Changing an antibody Fv against a putative Se/S carrier protein

Target sequence: MADHLYMIFKSMTHVLSAERTARKSGIFCRMVPIPREISTDCGMCISVKTQDGPAFLDAVKEKGLEPERVEEHEGSGPKSRCYYS

Starting Fv: VH: EVQLQESGPSLVKPSQTLSLTCSVTGDSITNKYWSWIRKFPGNKLEYMGYINIDGDTDYHPSLKSRISITRDTSKNQYYLQLNSVTTEDTATYYCASGTLSVWGAGTTVTVSS VL: DIVLTQSPATLSVTPGDSVSLSCRASQSVVMFLHWYQQKSHESPRLLIKYANQLVSGIPSRFSGSGSGTDFTLSINSVETEDFGMYFCQQTPRLIKTFGGGTKLEIK

The target was a putative Se/S carrier protein-like domain-containing protein from a Fermentibacteria bacterium. Every structure and outcome below came from prediction rather than measurement. Numbering runs sequentially along each chain; antibody residues carry VH or VL, and unlabelled residues belong to the target.

The starting Fv's light chain covered a hydrophobic patch around Leu5, Pro54, Leu57 and Val70, and made backbone hydrogen bonds to the strand running from Glu68 to Glu72. The heavy chain reached Lys10, His14 and the stretch from Lys61 to Glu66. Each design was compared with the parent sequence, meaning the best one so far.

The first design was VL S28L + VL F32L + VL Y50P, and the predicted call was much weaker binding. In the parent, VL Ser28 hydrogen-bonded to Glu72, VL Phe32 filled the hydrophobic patch, and VL Tyr50 hydrogen-bonded to Asp58 and Lys61. Leucine and proline cannot make those side-chain bonds, but no reliable pose emerged to show which change mattered.

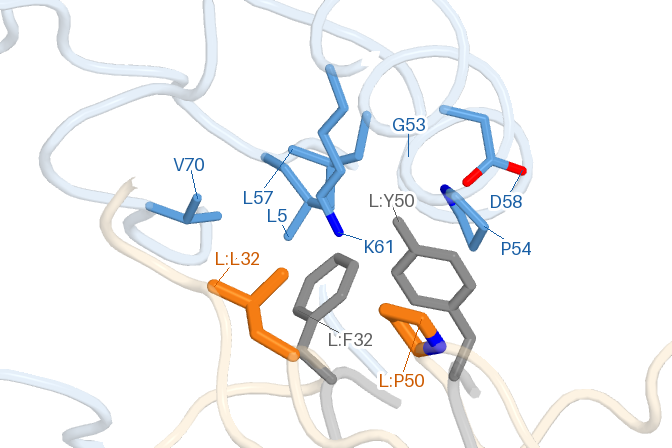
VL F32L + VL Y50P near Leu5, Pro54, Leu57 and Asp58, with old side chains gray, new ones orange and target residues blue. Each close-up shows one of several predicted models, with close polar atoms joined by dashes; the text counts only contacts that most of the models share.

According to the prediction, VH T99S + VH S101D bound better than the parent sequence. In CDR-H3, VH Ser99 rested against Lys61 as the threonine had, while VH Asp101, like the serine before it, had no stable partner. A negative charge near Lys61 may have helped, though the contacts did not explain the gain. Both substitutions were carried forward.

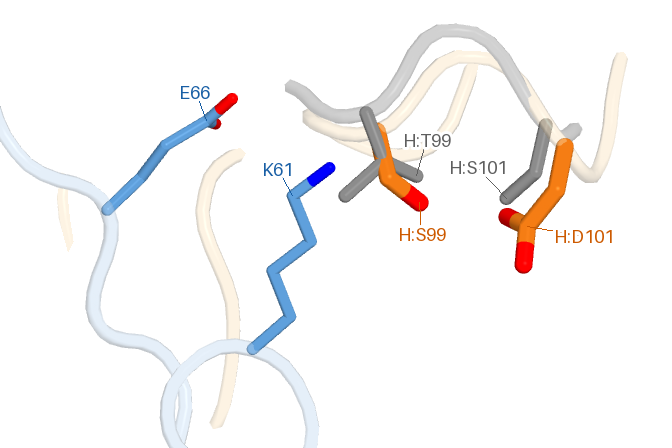
VH T99S + VH S101D with Lys61 and Glu66.

Per the model, VL P92V probably boosted affinity. This CDR-L3 position kept its backbone hydrogen bond with Val70, and the valine added packing against the same residue. A branched hydrophobic side chain suits an extended backbone and a nonpolar neighbour, which may explain the gain. It joined the parent sequence.

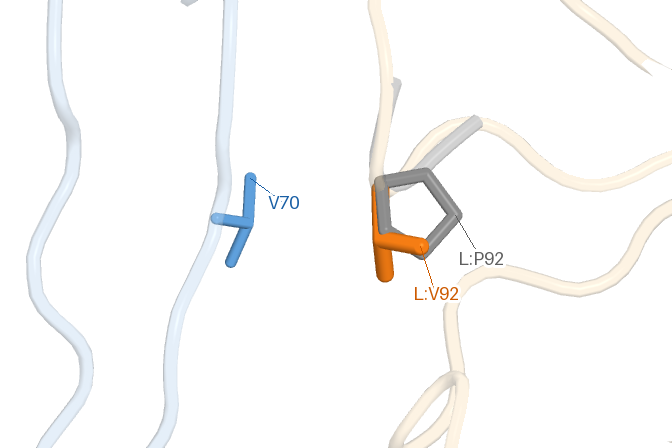
VL P92V beside Val70.

Against the target, VH I53M + VH D54N + VL V92I was predicted to perform worse than the parent. VH Met53 still lay on Gly64, and VL Ile92 kept the valine's contacts with Val70. The clearest loss was in CDR-H2, where VH Asp54 had hydrogen-bonded to His14 and the neutral asparagine only grazed it.

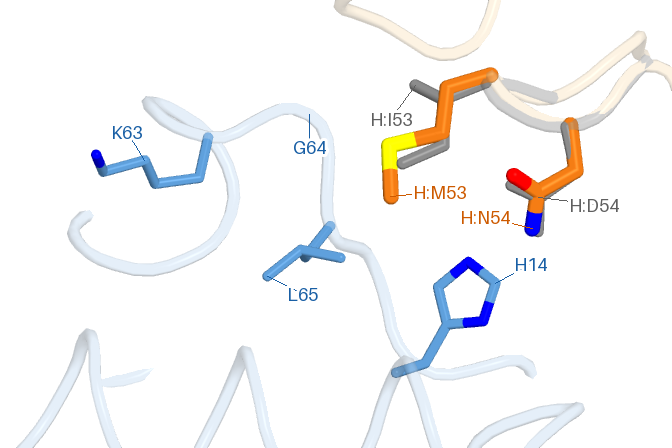
VH I53M + VH D54N near His14, Lys63 and Gly64.

With VH I53N + VL S28Y, predicted binding was greatly diminished. VL Tyr28 kept the hydrogen bond to Glu72 and added packing there. VH Asn53 traded the isoleucine's contact with Gly64 for a bond to the Lys63 backbone, while VH Asp54 lost His14 and VH Ser99 lost Lys61. The new contacts apparently did not repay this rearrangement.

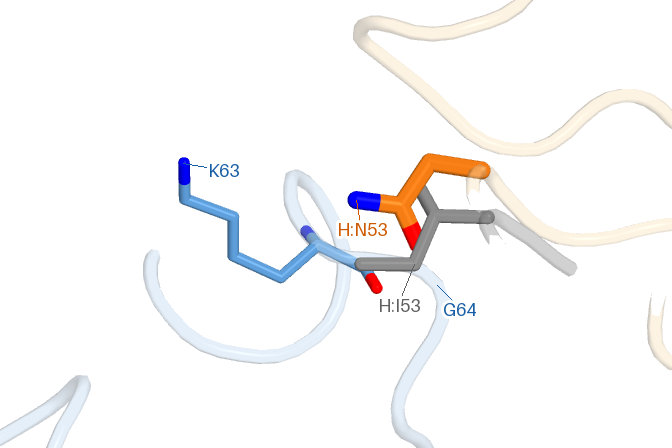
VH I53N near Lys63 and Gly64, with the old binder laid onto the new pose.

Next came VL M31F, for which the predicted call was sharply reduced binding. The CDR-L1 methionine had packed against Thr50 and Pro54; phenylalanine touched both and Met1 too. Contacts alone did not explain the drop, but a rigid ring may fit this surface less well than a flexible chain.

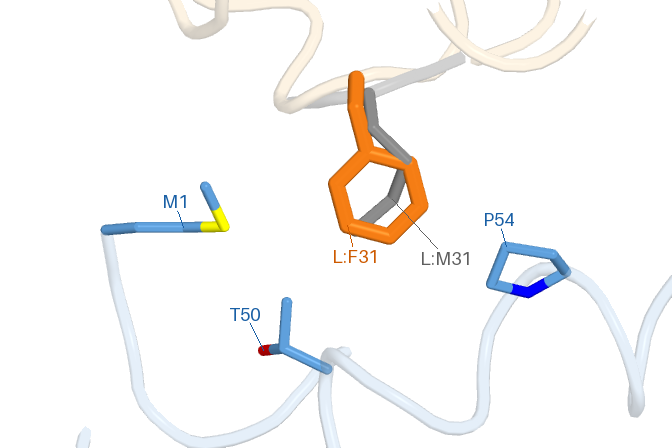
VL M31F with Met1, Thr50 and Pro54.

According to the prediction, VH Y50L + VL Y50G + VL V92I bound far worse than the parent. VH Leu50 lost the tyrosine's hydrogen bond to Lys10. Glycine in CDR-L2 gave up all of VL Tyr50's contacts with Pro54, Leu57 and Asp58, and the neighbouring salt bridge from VL Lys49 to Asp58 went too. VL Ile92 again kept its contacts, making the missing tyrosines the likelier cause.

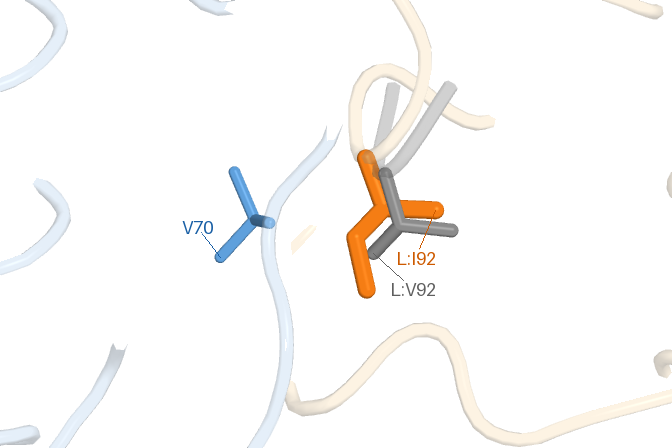
VL V92I beside Val70.

Per the model, VH G98K + VL V92W probably lowered affinity a great deal. VH Lys98 reached Glu66 and the Pro67 backbone, where glycine had made little contact. VL Trp92 spread across Leu5 and Val70 to Glu72, but the backbone bond with Val70 disappeared, as did VL Ser28's bond to Glu72. The added bulk may have pushed the loops out of place.

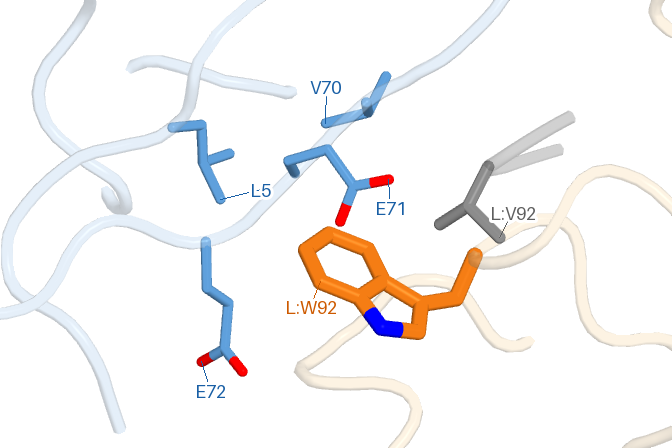
VL V92W with Leu5, Val70, Glu71 and Glu72.

The VH Y50E + VH D54N form was predicted to perform far worse than the parent. The hydrogen bonds to Lys10 and His14 both vanished, and VH Glu50 sat close to Glu66, where like charges would repel. A new salt bridge from VH Asp58 to Lys10 apparently could not compensate.

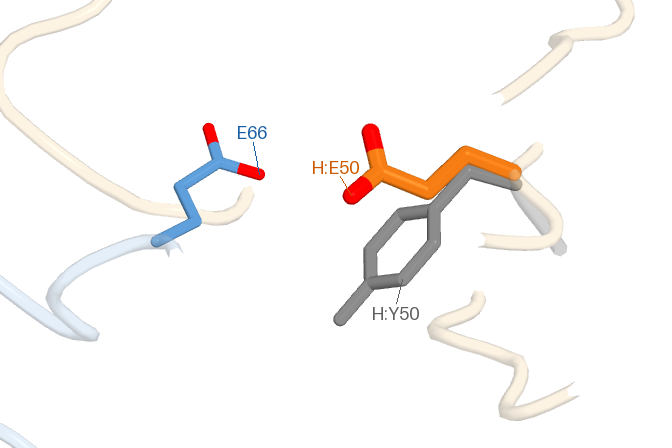
VH Y50E near Glu66, with the old binder laid onto the new pose.

With VH Y50H + VH I53L + VL L94V, predicted binding was diminished. VH His50 did not reproduce the bond to Lys10, although VH Leu53 still covered Gly64. The shorter VL Val94 kept its backbone bond and packing with Glu68 but no longer reached Glu66. Either loss could have contributed.

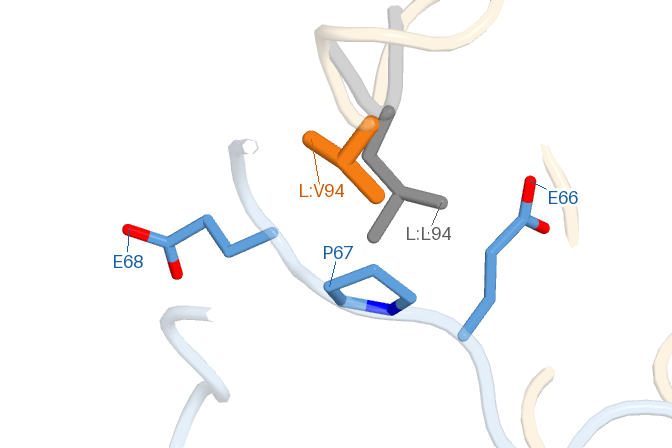
VL L94V beside Glu66, Pro67 and Glu68.

For VH Y50F + VH D101Y, the predicted call was reduced binding. Phenylalanine kept the ring of VH Tyr50 but lacked the hydroxyl that bonded to Lys10. VH Tyr101 only brushed Asp58 and Lys61, and replaced a negative charge near that lysine. The two effects could not be separated.

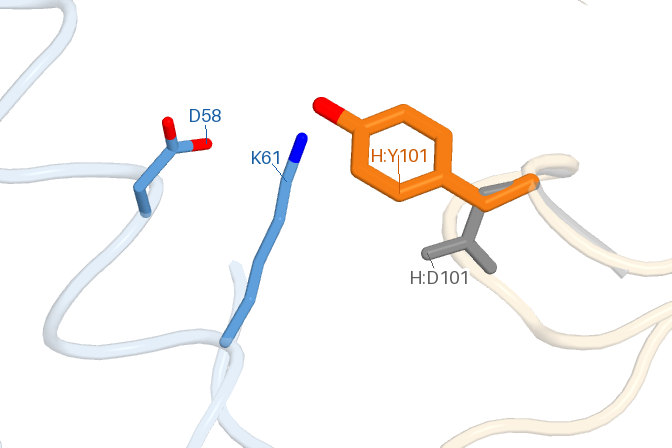
VH D101Y near Asp58 and Lys61.

According to the prediction, VH D54Y + VL K49Y + VL V92Y bound far worse than the parent. Large rings replaced a hydrogen-bond partner of His14, a framework salt bridge to Asp58 and the compact valine beside Val70. Lost polar pairing and crowding were both plausible, but the pose was too uncertain to tell.

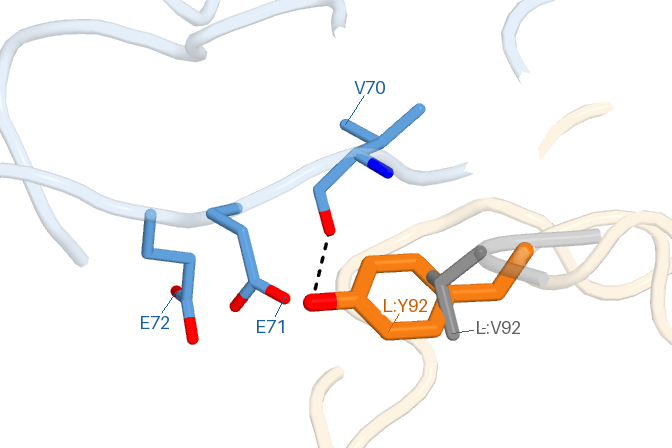
VL V92Y with Val70, Glu71 and Glu72.

Per the model, VH N52D + VL Y50E + VL T91V probably lowered affinity. VH Asp52 turned a marginal contact with Lys10 into a salt bridge, and VH Asp56 formed another. However, VL Glu50 lost the tyrosine's packing on Leu57 and faced Asp58 with a like charge instead of a hydrogen bond, the likeliest cost. VL Val91 dropped only faint contacts.

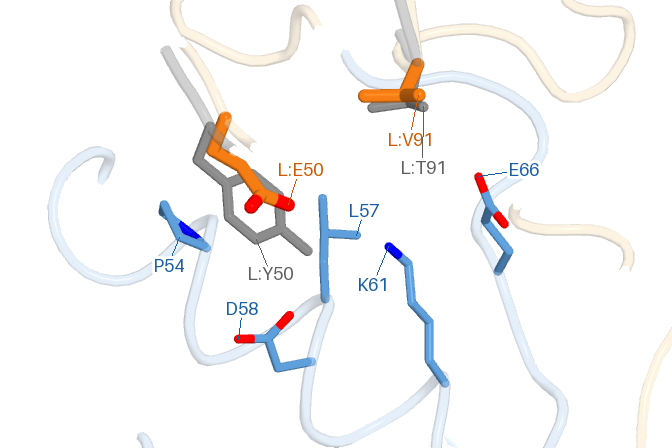
VL Y50E + VL T91V near Pro54, Leu57, Asp58 and Glu66.

Against the target, VL F32Y was predicted to perform far worse than the parent. Both rings touched Leu5, Gly53, Leu57 and Val70, so the contacts offered no explanation. The sole addition was a hydroxyl, which is probably costly to bury among nonpolar residues without a partner.

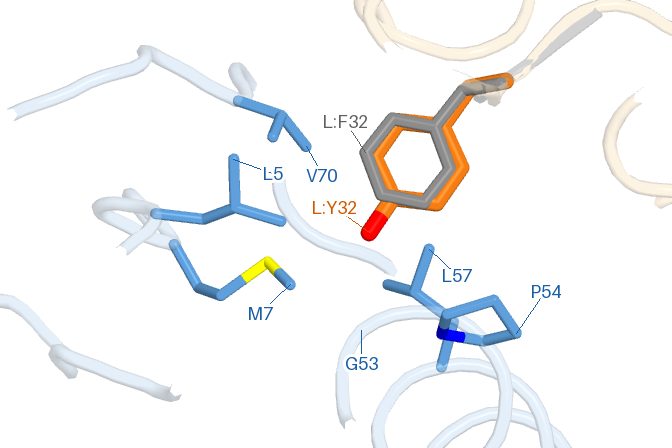
VL F32Y among Leu5, Gly53, Leu57 and Val70.

With VH N52D + VL V30I + VL F32L, predicted binding was enhanced. VH Asp52, VH Asp54 and VH Asp56 now all formed salt bridges with Lys10. The smaller VL Leu32 kept Leu57 and Val70 but gave up Leu5 and Gly53, while VL Ile30 held Met1, Leu5 and Glu72 and extended to Val70. VL Val92 stopped packing on Val70. Charge pairing, repacking or both may have helped, and all three substitutions entered the parent sequence.

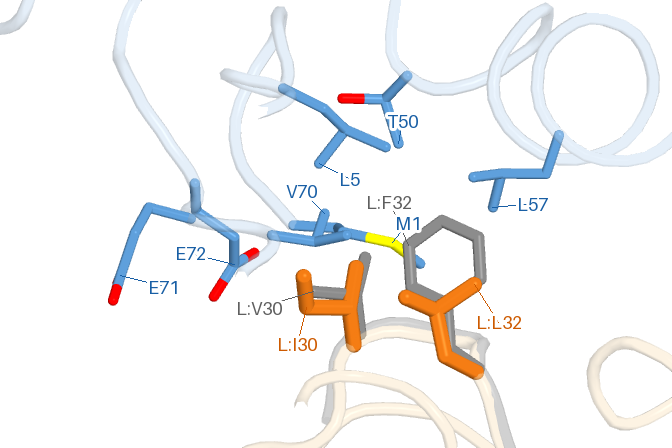
VL V30I + VL F32L with Met1, Leu5, Leu57, Val70 and Glu72.

For VH G98R + VL I30T, the predicted call was much weaker binding. VH Arg98 gained a salt bridge to Glu66, but the smaller, polar VL Thr30 lost Met1 and Val70. Thinner hydrophobic cover could explain this, as could crowding at VH 98, since the earlier design with lysine there also fell sharply.

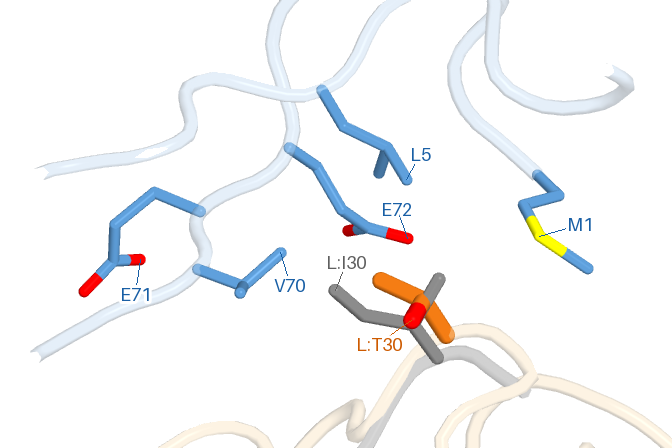
VL I30T near Met1, Leu5, Val70 and Glu72.

According to the prediction, VH G98S + VL L94V bound about as well as the parent, which was retained. Like glycine, VH Ser98 only skimmed Glu66. VL Val94 lost packing on Glu66 and Pro67 but kept its backbone bond with Glu68, and VH Tyr33 gained a bond to the Glu66 backbone. The backbone pairing at VL 94 may matter more than side-chain reach.

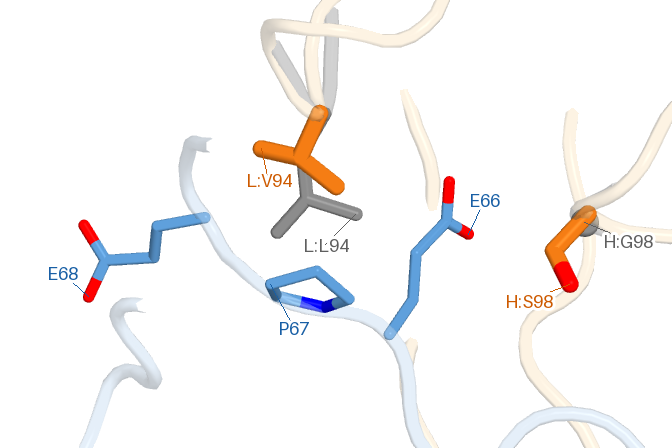
VL L94V + VH G98S with Glu66, Pro67 and Glu68.

Per the model, VH D101N probably left affinity about the same, so the parent stayed. By this stage VH Asp101 formed a salt bridge with Lys61. Asparagine lost it, and VH Ser99 also left that lysine, but VL Tyr50 picked up a hydrogen bond to it. The salt bridge therefore seemed dispensable.

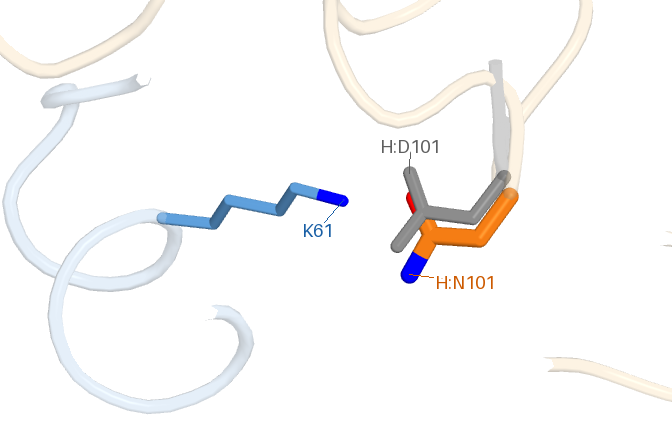
VH D101N beside Lys61.

The best design carried VH N52D + VH T99S + VH S101D + VL V30I + VL F32L + VL P92V. It had a confidently modelled interface and was predicted to bind far better than the starting Fv.

Final Fv: VH: EVQLQESGPSLVKPSQTLSLTCSVTGDSITNKYWSWIRKFPGNKLEYMGYIDIDGDTDYHPSLKSRISITRDTSKNQYYLQLNSVTTEDTATYYCASGSLDVWGAGTTVTVSS VL: DIVLTQSPATLSVTPGDSVSLSCRASQSVIMLLHWYQQKSHESPRLLIKYANQLVSGIPSRFSGSGSGTDFTLSINSVETEDFGMYFCQQTVRLIKTFGGGTKLEIK

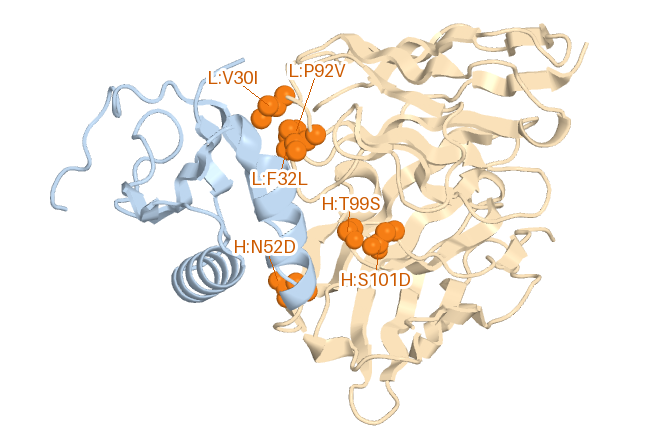
The final complex, with the target pale blue, the binder pale orange and side chains that differ from the start as orange spheres.

For this target, the predictions favored nonpolar CDR-L1 side chains over the hydrophobic patch: isoleucine at VL 30, methionine at VL 31 and leucine at VL 32. They favored backbone pairing from VL 92 and VL 94 to Val70 and Glu68, with a compact valine at VL 92. Around these, the best design matched the target's charges, with CDR-H2 aspartates on Lys10 and His14, VL Lys49 and VL Tyr50 on Asp58, VL Lys96 on Glu66 and VL Arg93 on Glu71.

The predictions most clearly disfavored phenylalanine at VL 31 and tyrosine at VL 32. With less certainty, because these changes came in combinations, they argued against replacing either Tyr50 or VH Asp54, placing acids beside Asp58 or Glu66, and putting bulky side chains at VL 92 or VH 98.